# Designing a nanobody against an archaeal DUF424 protein

The target is a DUF424 domain-containing protein from Archaea, possibly one domain of it. The site is built mainly from strands, with some loop and helical residues.

Target sequence: MSWFFIKLHTSPNGVVLAVCDAELLGKTIEAEDGLKLEVSEKFYGGEKVDEEELIRLLSEASFSNLLGEKAVKIAIDNGFAHPNSVISFGGVPHLIIMHL

Starting nanobody (VHH): QVQLQESGGGLVQAGGSLRLSCAASGGTALIFSMGWFRQAPGKEREFVAASRWSDGSTYYADSVRGRFTISRDNAKNTVYLEMNSLKPEDTAVYYCAATAMPLDGRITEKTADFWGQGTQVTVSS

Co-folded model of the target and the binder:
């Protein structure tokens, strides 16, 4: 059973669904050049959801920002994005989606 | 699609000033940070300055600190680079860049998700 944190970010430019694998929340990921990504509760720390709910949320979203191997795999496996759109930061997959 | 459009480049004498603008359009809700890189002829593209969307933090390359100021207008999705005390060494094509990664720090070539077309700045002696 895989768990995810999700958070909606509303702005005049639209709504972004932020998603991370639950085990990543609060961790710091470091790249080879010393640049750091804190997996912040402010950006990713919202509601805890399972895979079924994540798929539903992705189907309704306008923009998404996903961090983590499990979240990114779900998005790709369910046809929300192509694997070529995935980038890696410190070995952790990151994916942005502009939904149709 | 996120698009970045630079403006404000040109020719200026050493010691002079220029202000660059970069307007973002499209899926701009995704943008976490915006900033500037530059590429002189025959050189690698290098970081100049960045501004983080969420808290307004700013970051500068050592070579421009104290001379350049980055600022932004979030309502217009626009970032500005005020360049003062310009030197011939500042001659380059300046590129606007943006990232959707919630990075702690400056933008890098690897983490920049969106790039502008570039604007030429030429500083004559």
């Amino acid at each position: 059973m895989s768990w995810f944190f999700i958070k909606l970010h509303t702005s005049p430019n639209g709504v972004v669904l932020a998603v991370c694998d639950a085990e990543l929340l609060g961790k710091t990921i470091e790249a080879e050049d010393g640049l750091k990504l804190e997996v912040s509760e402010k950006f990713y720390g919202g509601e805890k959801v399972d895979e079924e709910e994540l798929i539903r949320l992705l189907s309704e979203a306008s923009f998404s920002n996903l961090l983590g191997e499990k979240a990114v795999k779900i998005a790709i496996d369910n046809g929300f994005a192509h694997p070529n759109s995935v980038i890696s930061f410190g070995g952790v997959p990151h994916l942005i989606i502009m939904h149709l | 699609q996120v698009q970045l459009q630079e403006s404000g480049g040109g020719l200026v004498q050493a010691g002079g000033s220029l202000r660059l603008s970069c307007a973002a359009s499209g899926g701009t809700a995704l943008i976490f940070s915006m900033g500037w890189f530059r590429q002189a002829p025959g050189k690698e593209r290098e970081f100049v300055a960045a501004s983080r969307w969420s808290d307004g933090s700013t970051y500068y390359a050592d070579s421009v600190r104290g001379r350049f100021t980055i600022s932004r207008d979030n309502a217009k999705n626009t970032v500005y680079l005020e360049m003062n005390s310009l030197k011939p060494e500042d001659t380059a094509v300046y590129y606007c860049a943006a990232t959707a990664m919630p990075l702690d720090g400056r933008i890098t070539e690897k983490t920049a998700d969106f790039w502008g077309q570039g604007t030429q700045v030429t500083v004559s002696s």

Numbering is sequential along each chain rather than following an antibody scheme. All structures and binding outcomes here are computed predictions, not measurements.

Initially, the binder's CDR1 loop lies near target N13 and F63, while CDR3 reaches target F43, Y44, F89 and H94. Both loops touch target I96 and M98. Each variant makes one binder substitution in the best design so far and is compared with that design.

## 1. T28Q

Problem: By your best estimate, does T28Q in CDR1 strengthen, weaken or preserve binding?

Solution: It weakens predicted binding. T28 hydrogen-bonds to target N13, whereas the longer glutamine only rests against it. Losing that bond may be the cost in this setting. T28 stays.

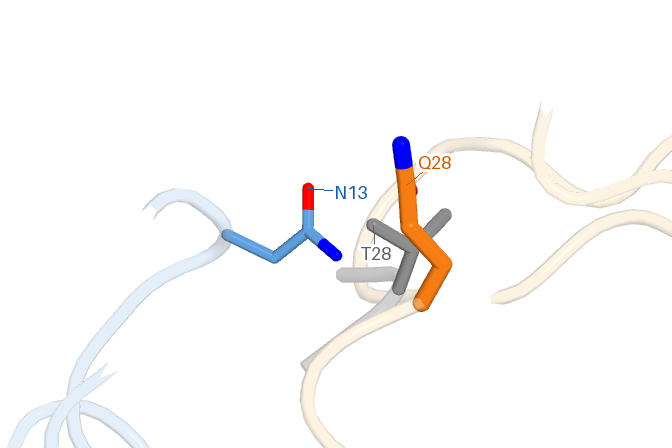
T28Q beside target N13, with the old side chain gray, the new one orange and target residues blue. Only one of the repeated predictions is pictured each time, with dashes for its possible hydrogen bonds; the discussion ignores those that don't recur across predictions.

## 2. A29H

Problem: Is binding preserved in the CDR1 variant A29H?

Solution: No, predicted binding is greatly reduced. A29 nestles against target N13, G14 and F63. With histidine, the binder cannot be placed reliably, so its contacts are unknown. A ring may be too bulky here, and alanine stays.

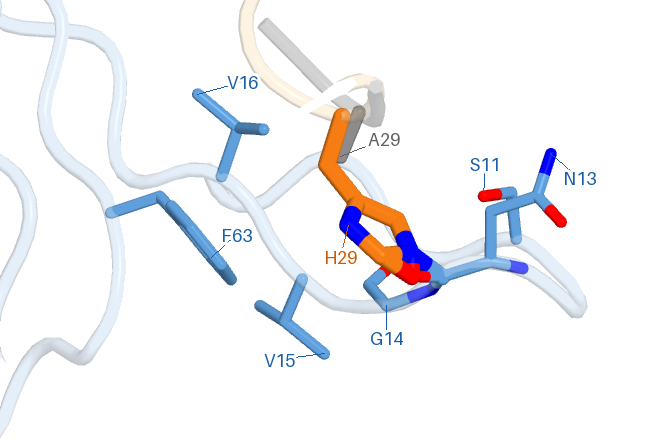
A29H near target N13, G14 and F63.

## 3. T111Y

Problem: What is the verdict on T111Y in CDR3?

Solution: Favourable: predicted binding improves. Threonine touches only target F89, while tyrosine also reaches L35 and I87. Its broad ring plausibly covers more of this hydrophobic patch. Elsewhere, binder M101 gains target L37 and binder L30 loses target V16. Y111 is carried forward.

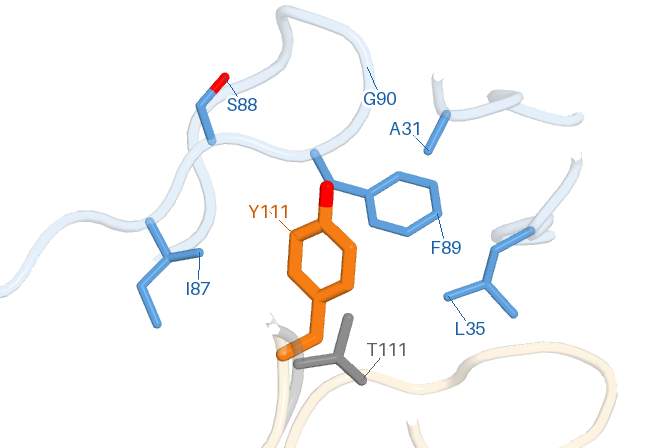
T111Y with target L35, I87 and F89.

## 4. L30H

Problem: Does L30H in CDR1 make the binder stickier?

Solution: No, it is predicted to be far less sticky. L30 sits against target F63, I96 and M98, and the variant has no trustworthy bound arrangement. Polar histidine is probably a poor partner for these oily side chains. L30 stays.

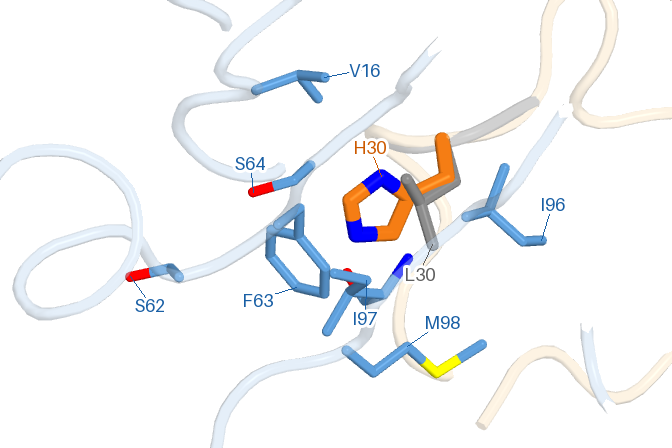
L30H, overlaid on the earlier design's pose, near target F63, I96 and M98.

## 5. L103Y

Problem: How is binding affected by L103Y in CDR3?

Solution: Hardly at all, in the prediction. Leucine contacts target L35, L37 and F89, while tyrosine keeps only the first two. Its larger surface may offset the missing contact. The design keeps L103.

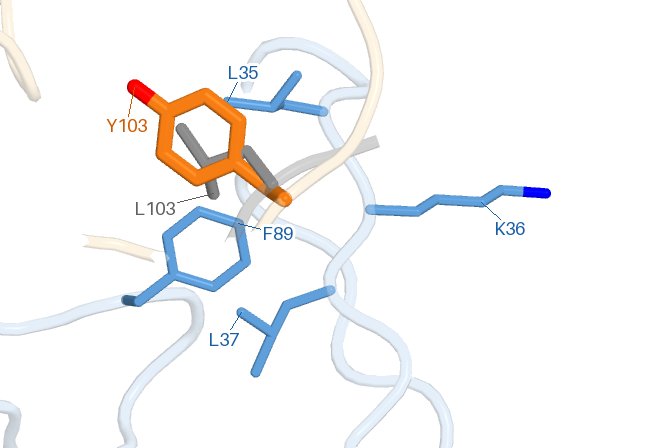
L103Y with target L35, L37 and F89.

## 6. K110R

Problem: Would you expect K110R in CDR3 to strengthen, weaken or preserve binding?

Solution: It roughly preserves binding, by this estimate. Both side chains are positive, and neither touches the target consistently, so the interface probably changes little. K110 stays.

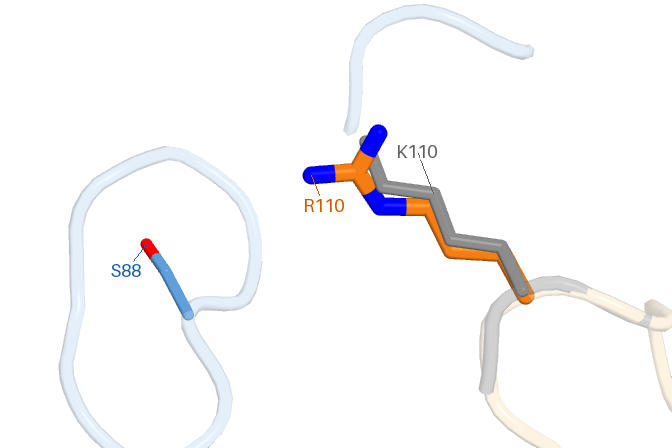
K110R near target S88.

## 7. Y111M

Problem: Does binding hold up in the Y111M variant?

Solution: No, predicted binding is reduced. Methionine keeps target F89 and picks up L37, but gives up tyrosine's contacts with L35 and I87. Being hydrophobic seems insufficient here without the ring's breadth. Y111 stays.

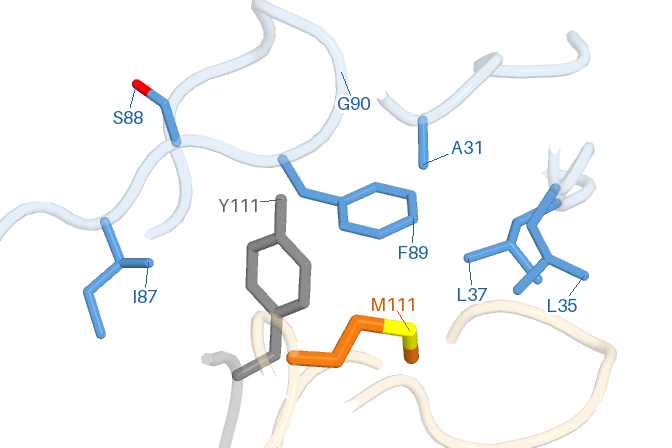
Y111M with target L35, L37, I87 and F89.

## 8. F114N

Problem: What is the verdict on F114N in CDR3?

Solution: Unfavourable, with much weaker predicted binding. F114 lies against target I96 and M98, whereas asparagine makes no lasting contact. A small polar amide likely leaves this nonpolar surface uncovered. F114 stays.

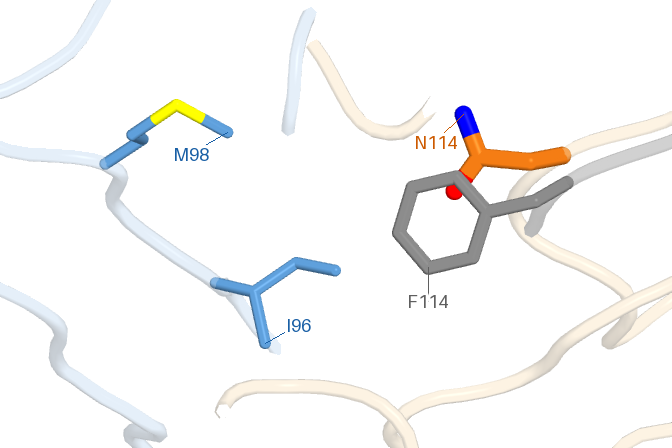
F114N beside target I96 and M98.

## 9. D113H

Problem: Does D113H in CDR3 make the binder stickier?

Solution: Yes, stickier in the prediction. Aspartate only grazes target I87 and I96. Histidine settles against both, and binder M101 also gains target I87. A largely uncharged ring plausibly suits two isoleucines better than a carboxylate, which prefers water. H113 is carried forward.

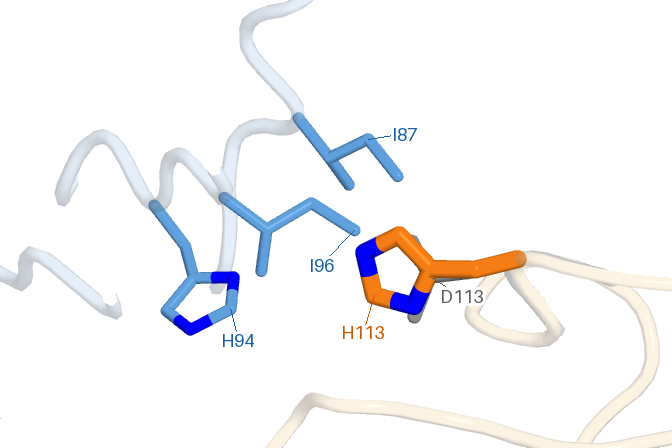
D113H with target I87, H94 and I96.

## 10. T28Q

Problem: With Y111 and H113 in place, how does T28Q affect binding?

Solution: Predicted binding barely moves. T28 now only brushes target N13, while glutamine touches it and forms a hydrogen bond. Binder P102 trades target F43 for L37, binder A29 loses target G14, and binder M101 loses target L37. Gains and losses may cancel, and T28 stays.

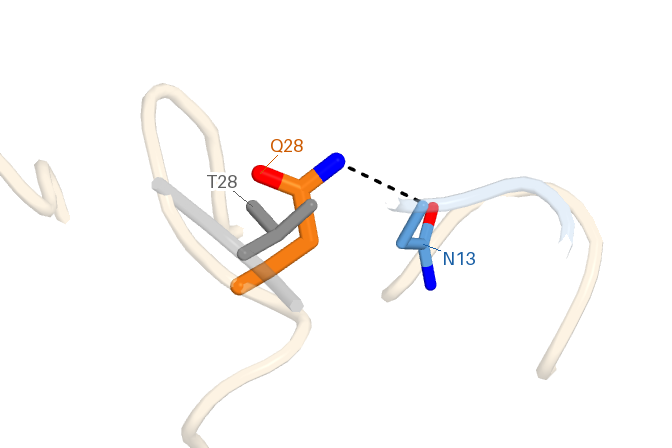
T28Q beside target N13.

## 11. D104P

Problem: By your estimate, does D104P in CDR3 strengthen, weaken or preserve binding?

Solution: It about preserves predicted binding. Aspartate and proline each make only glancing contact with target K36, though binder L30 regains target V16. The side chain at 104 seems to contribute little. D104 stays.

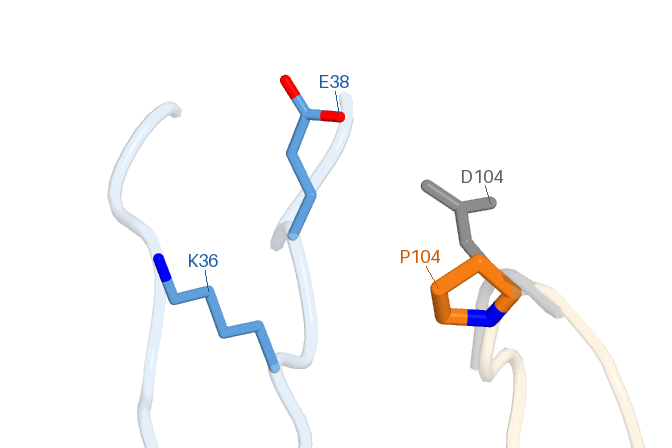
D104P near target K36 and E38.

## 12. A100F

Problem: Is binding preserved in the CDR3 variant A100F?

Solution: No, predicted binding falls sharply. Phenylalanine keeps alanine's backbone hydrogen bond to target N65 and its contact with I96, and adds M98. However, despite some gains elsewhere, binder H113 and F114 both lose target I96, and binder P102 loses target F43. The ring may crowd out its neighbours. A100 stays.

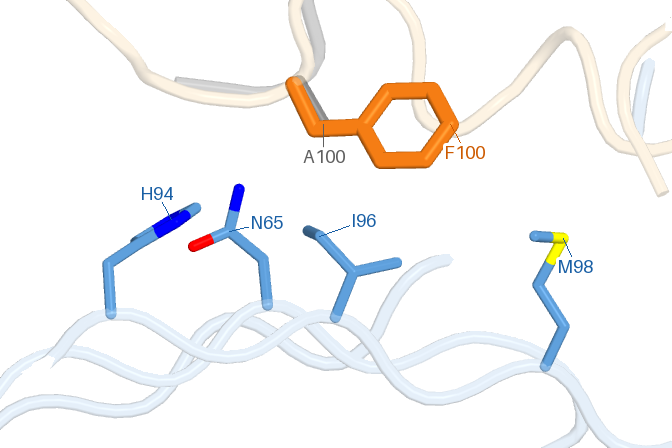
A100F with target N65, I96 and M98.

## 13. A29W

Problem: What is the verdict on A29W in CDR1?

Solution: Unfavourable, with far weaker predicted binding. Tryptophan adds target V16 to alanine's N13, G14 and F63. Other contacts shift both ways: notably, binder L30 loses target I96, and framework N77 loses its hydrogen bond to target N13. As with histidine, bulk here probably disturbs the fit. A29 stays.

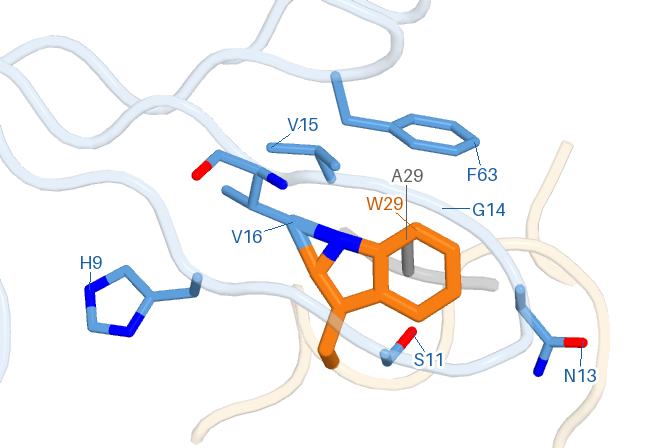
A29W with target N13, G14, V16 and F63.

## 14. Y111E

Problem: Does Y111E make the binder stickier?

Solution: No, it is predicted to be less sticky. Of tyrosine's partners, target L35, I87 and F89, glutamate keeps only F89. Binder M101 also loses target I87. Reduced coverage and a charge on a hydrophobic patch may both contribute. Y111 stays.

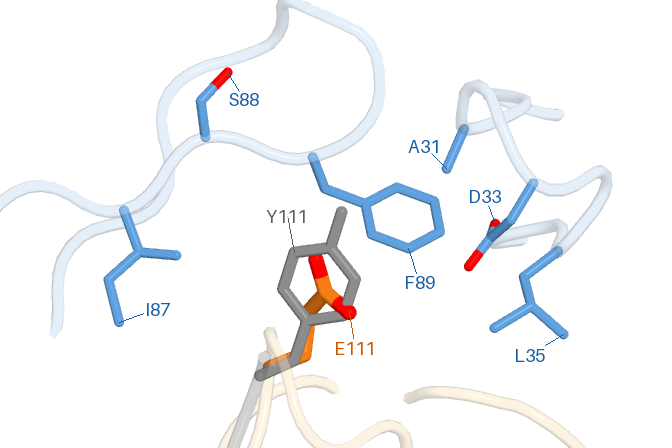
Y111E with target L35, I87 and F89.

## 15. L103Y

Problem: Now that H113 is present, how does L103Y affect binding?

Solution: Positively, in the prediction. Here leucine contacts only target L37 and F89, and tyrosine adds L35. Binder P102 gains target L37 and H94, binder M101 loses target L37, and binder D104 forms a backbone-to-backbone hydrogen bond with target K36.

This substitution was neutral before D113H, so its benefit appears to depend on how the surrounding loop sits. Y103 is carried forward.

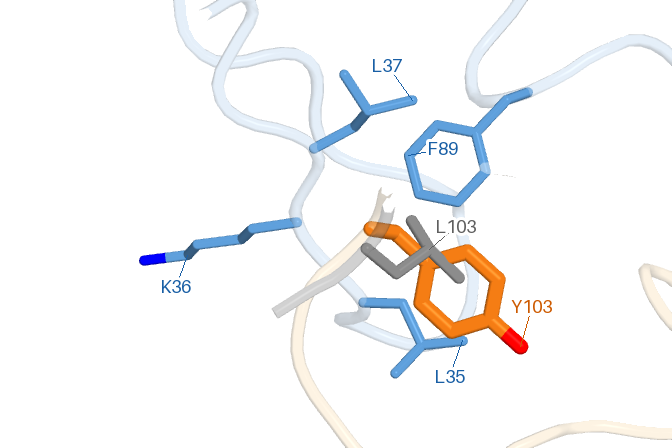
L103Y with target L35, K36, L37 and F89.

## 16. Y111T

Problem: Would you expect the reversion Y111T to strengthen, weaken or preserve binding?

Solution: It weakens binding greatly, by this estimate. Threonine retains target F89 but loses L35 and I87. Binder M101 also loses target I87, and binder P102 loses target L37 and H94. Tyrosine seems to support the wider loop as well as making its own contacts. Y111 stays.

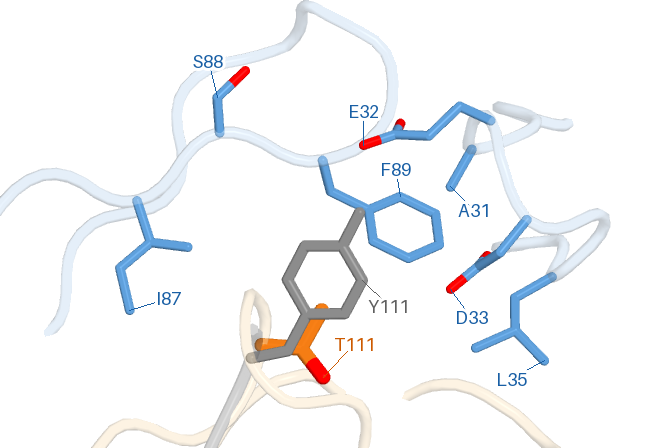
Y111T with target L35, I87 and F89.

## 17. K110R

Problem: With Y103 and H113 present, is binding preserved in the K110R variant?

Solution: Yes, predicted binding is essentially preserved. K110 now forms a salt bridge with target E32, while arginine only skims E32 and I87. The bridge apparently adds little, as is common for charge pairs exposed to water. K110 stays.

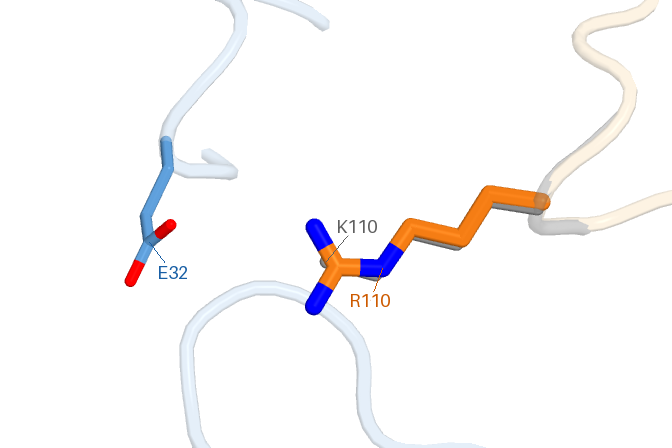
K110R beside target E32.

## 18. F114L

Problem: What is the verdict on F114L in CDR3?

Solution: Unfavourable, with weaker predicted binding. Phenylalanine covers target I96 and M98, but leucine scarcely reaches M98. Binder V2 gains target M98, while binder A29 loses target F63 and binder P102 loses target H94. The drop is smaller than with asparagine, suggesting that both size and nonpolar character matter. F114 stays.

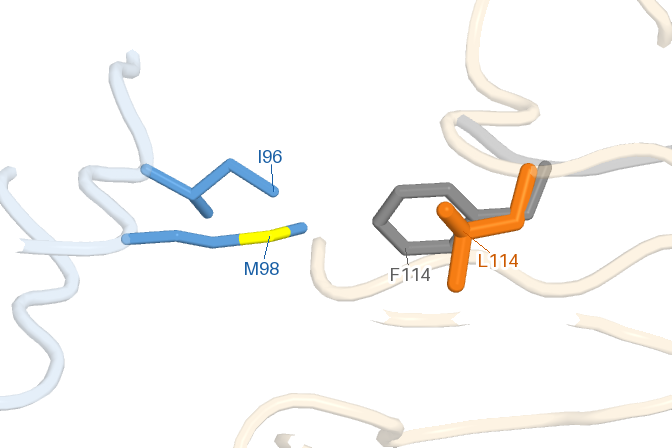
F114L beside target I96 and M98.

## 19. Y111D

Problem: Does Y111D make the binder stickier?

Solution: No, it is predicted to be far less sticky. Aspartate loses target L35 and I87, keeping only F89. Binder M101 loses target I87, binder P102 loses target H94, and the backbone bond between binder D104 and target K36 disappears. Short side chains, charged or not, seem least able to replace the ring. Y111 stays.

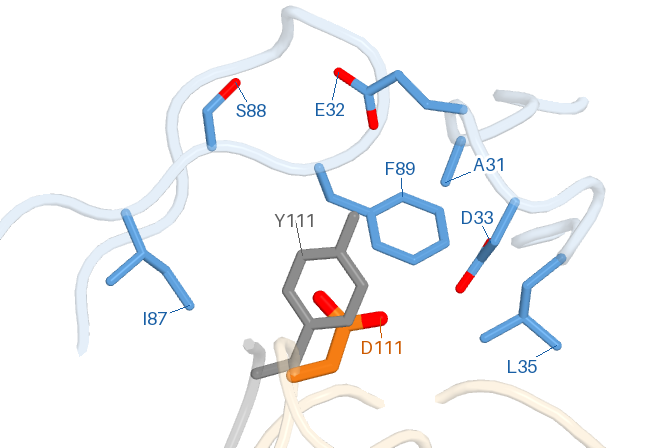
Y111D with target L35, I87 and F89.

## The resulting design

The best design overall is variant 15, which carries T111Y, D113H and L103Y. Its predicted binding is far better than that of the starting nanobody, and its interface is modelled with confidence.

Final sequence: QVQLQESGGGLVQAGGSLRLSCAASGGTALIFSMGWFRQAPGKEREFVAASRWSDGSTYYADSVRGRFTISRDNAKNTVYLEMNSLKPEDTAVYYCAATAMPYDGRITEKYAHFWGQGTQVTVSS

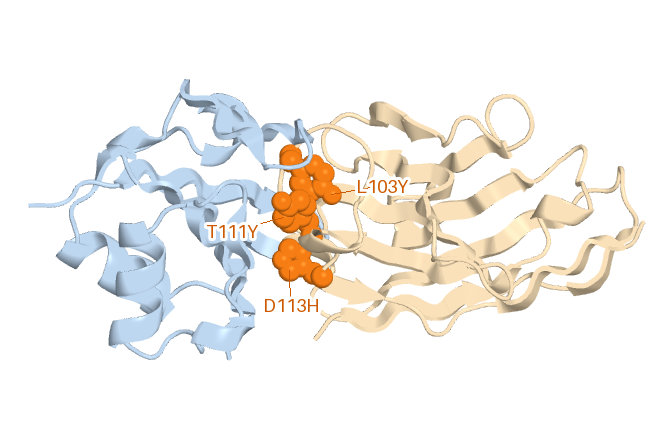
The whole final complex, with the target pale blue, the binder pale orange and side chains that differ from the start as orange spheres.

## What this target wants from a binder

The predictions favour broad rings in CDR3 over the target's hydrophobic surface. Binder Y111 spans target L35, I87 and F89, and binder F114 covers target I96 and M98. Every replacement tried for either lowers predicted binding. Binder H113 suits target I87 and I96 better than aspartate does, and with it in place, tyrosine is preferred at 103, against target L35, L37 and F89.

Size has limits. The predictions favour small alanines at binder positions 29 and 100, and leucine over histidine at 30, against target F63, I96 and M98. Binder M101, P102 and N77 also contribute contacts but are not varied here. Positions 104 and 110 tolerate the substitutions tried, and glutamine offers no gain at 28.

The changes to avoid, by these predictions, are bulk at 29 or 100, histidine at 30, and smaller or charged side chains in place of the rings at 111 and 114.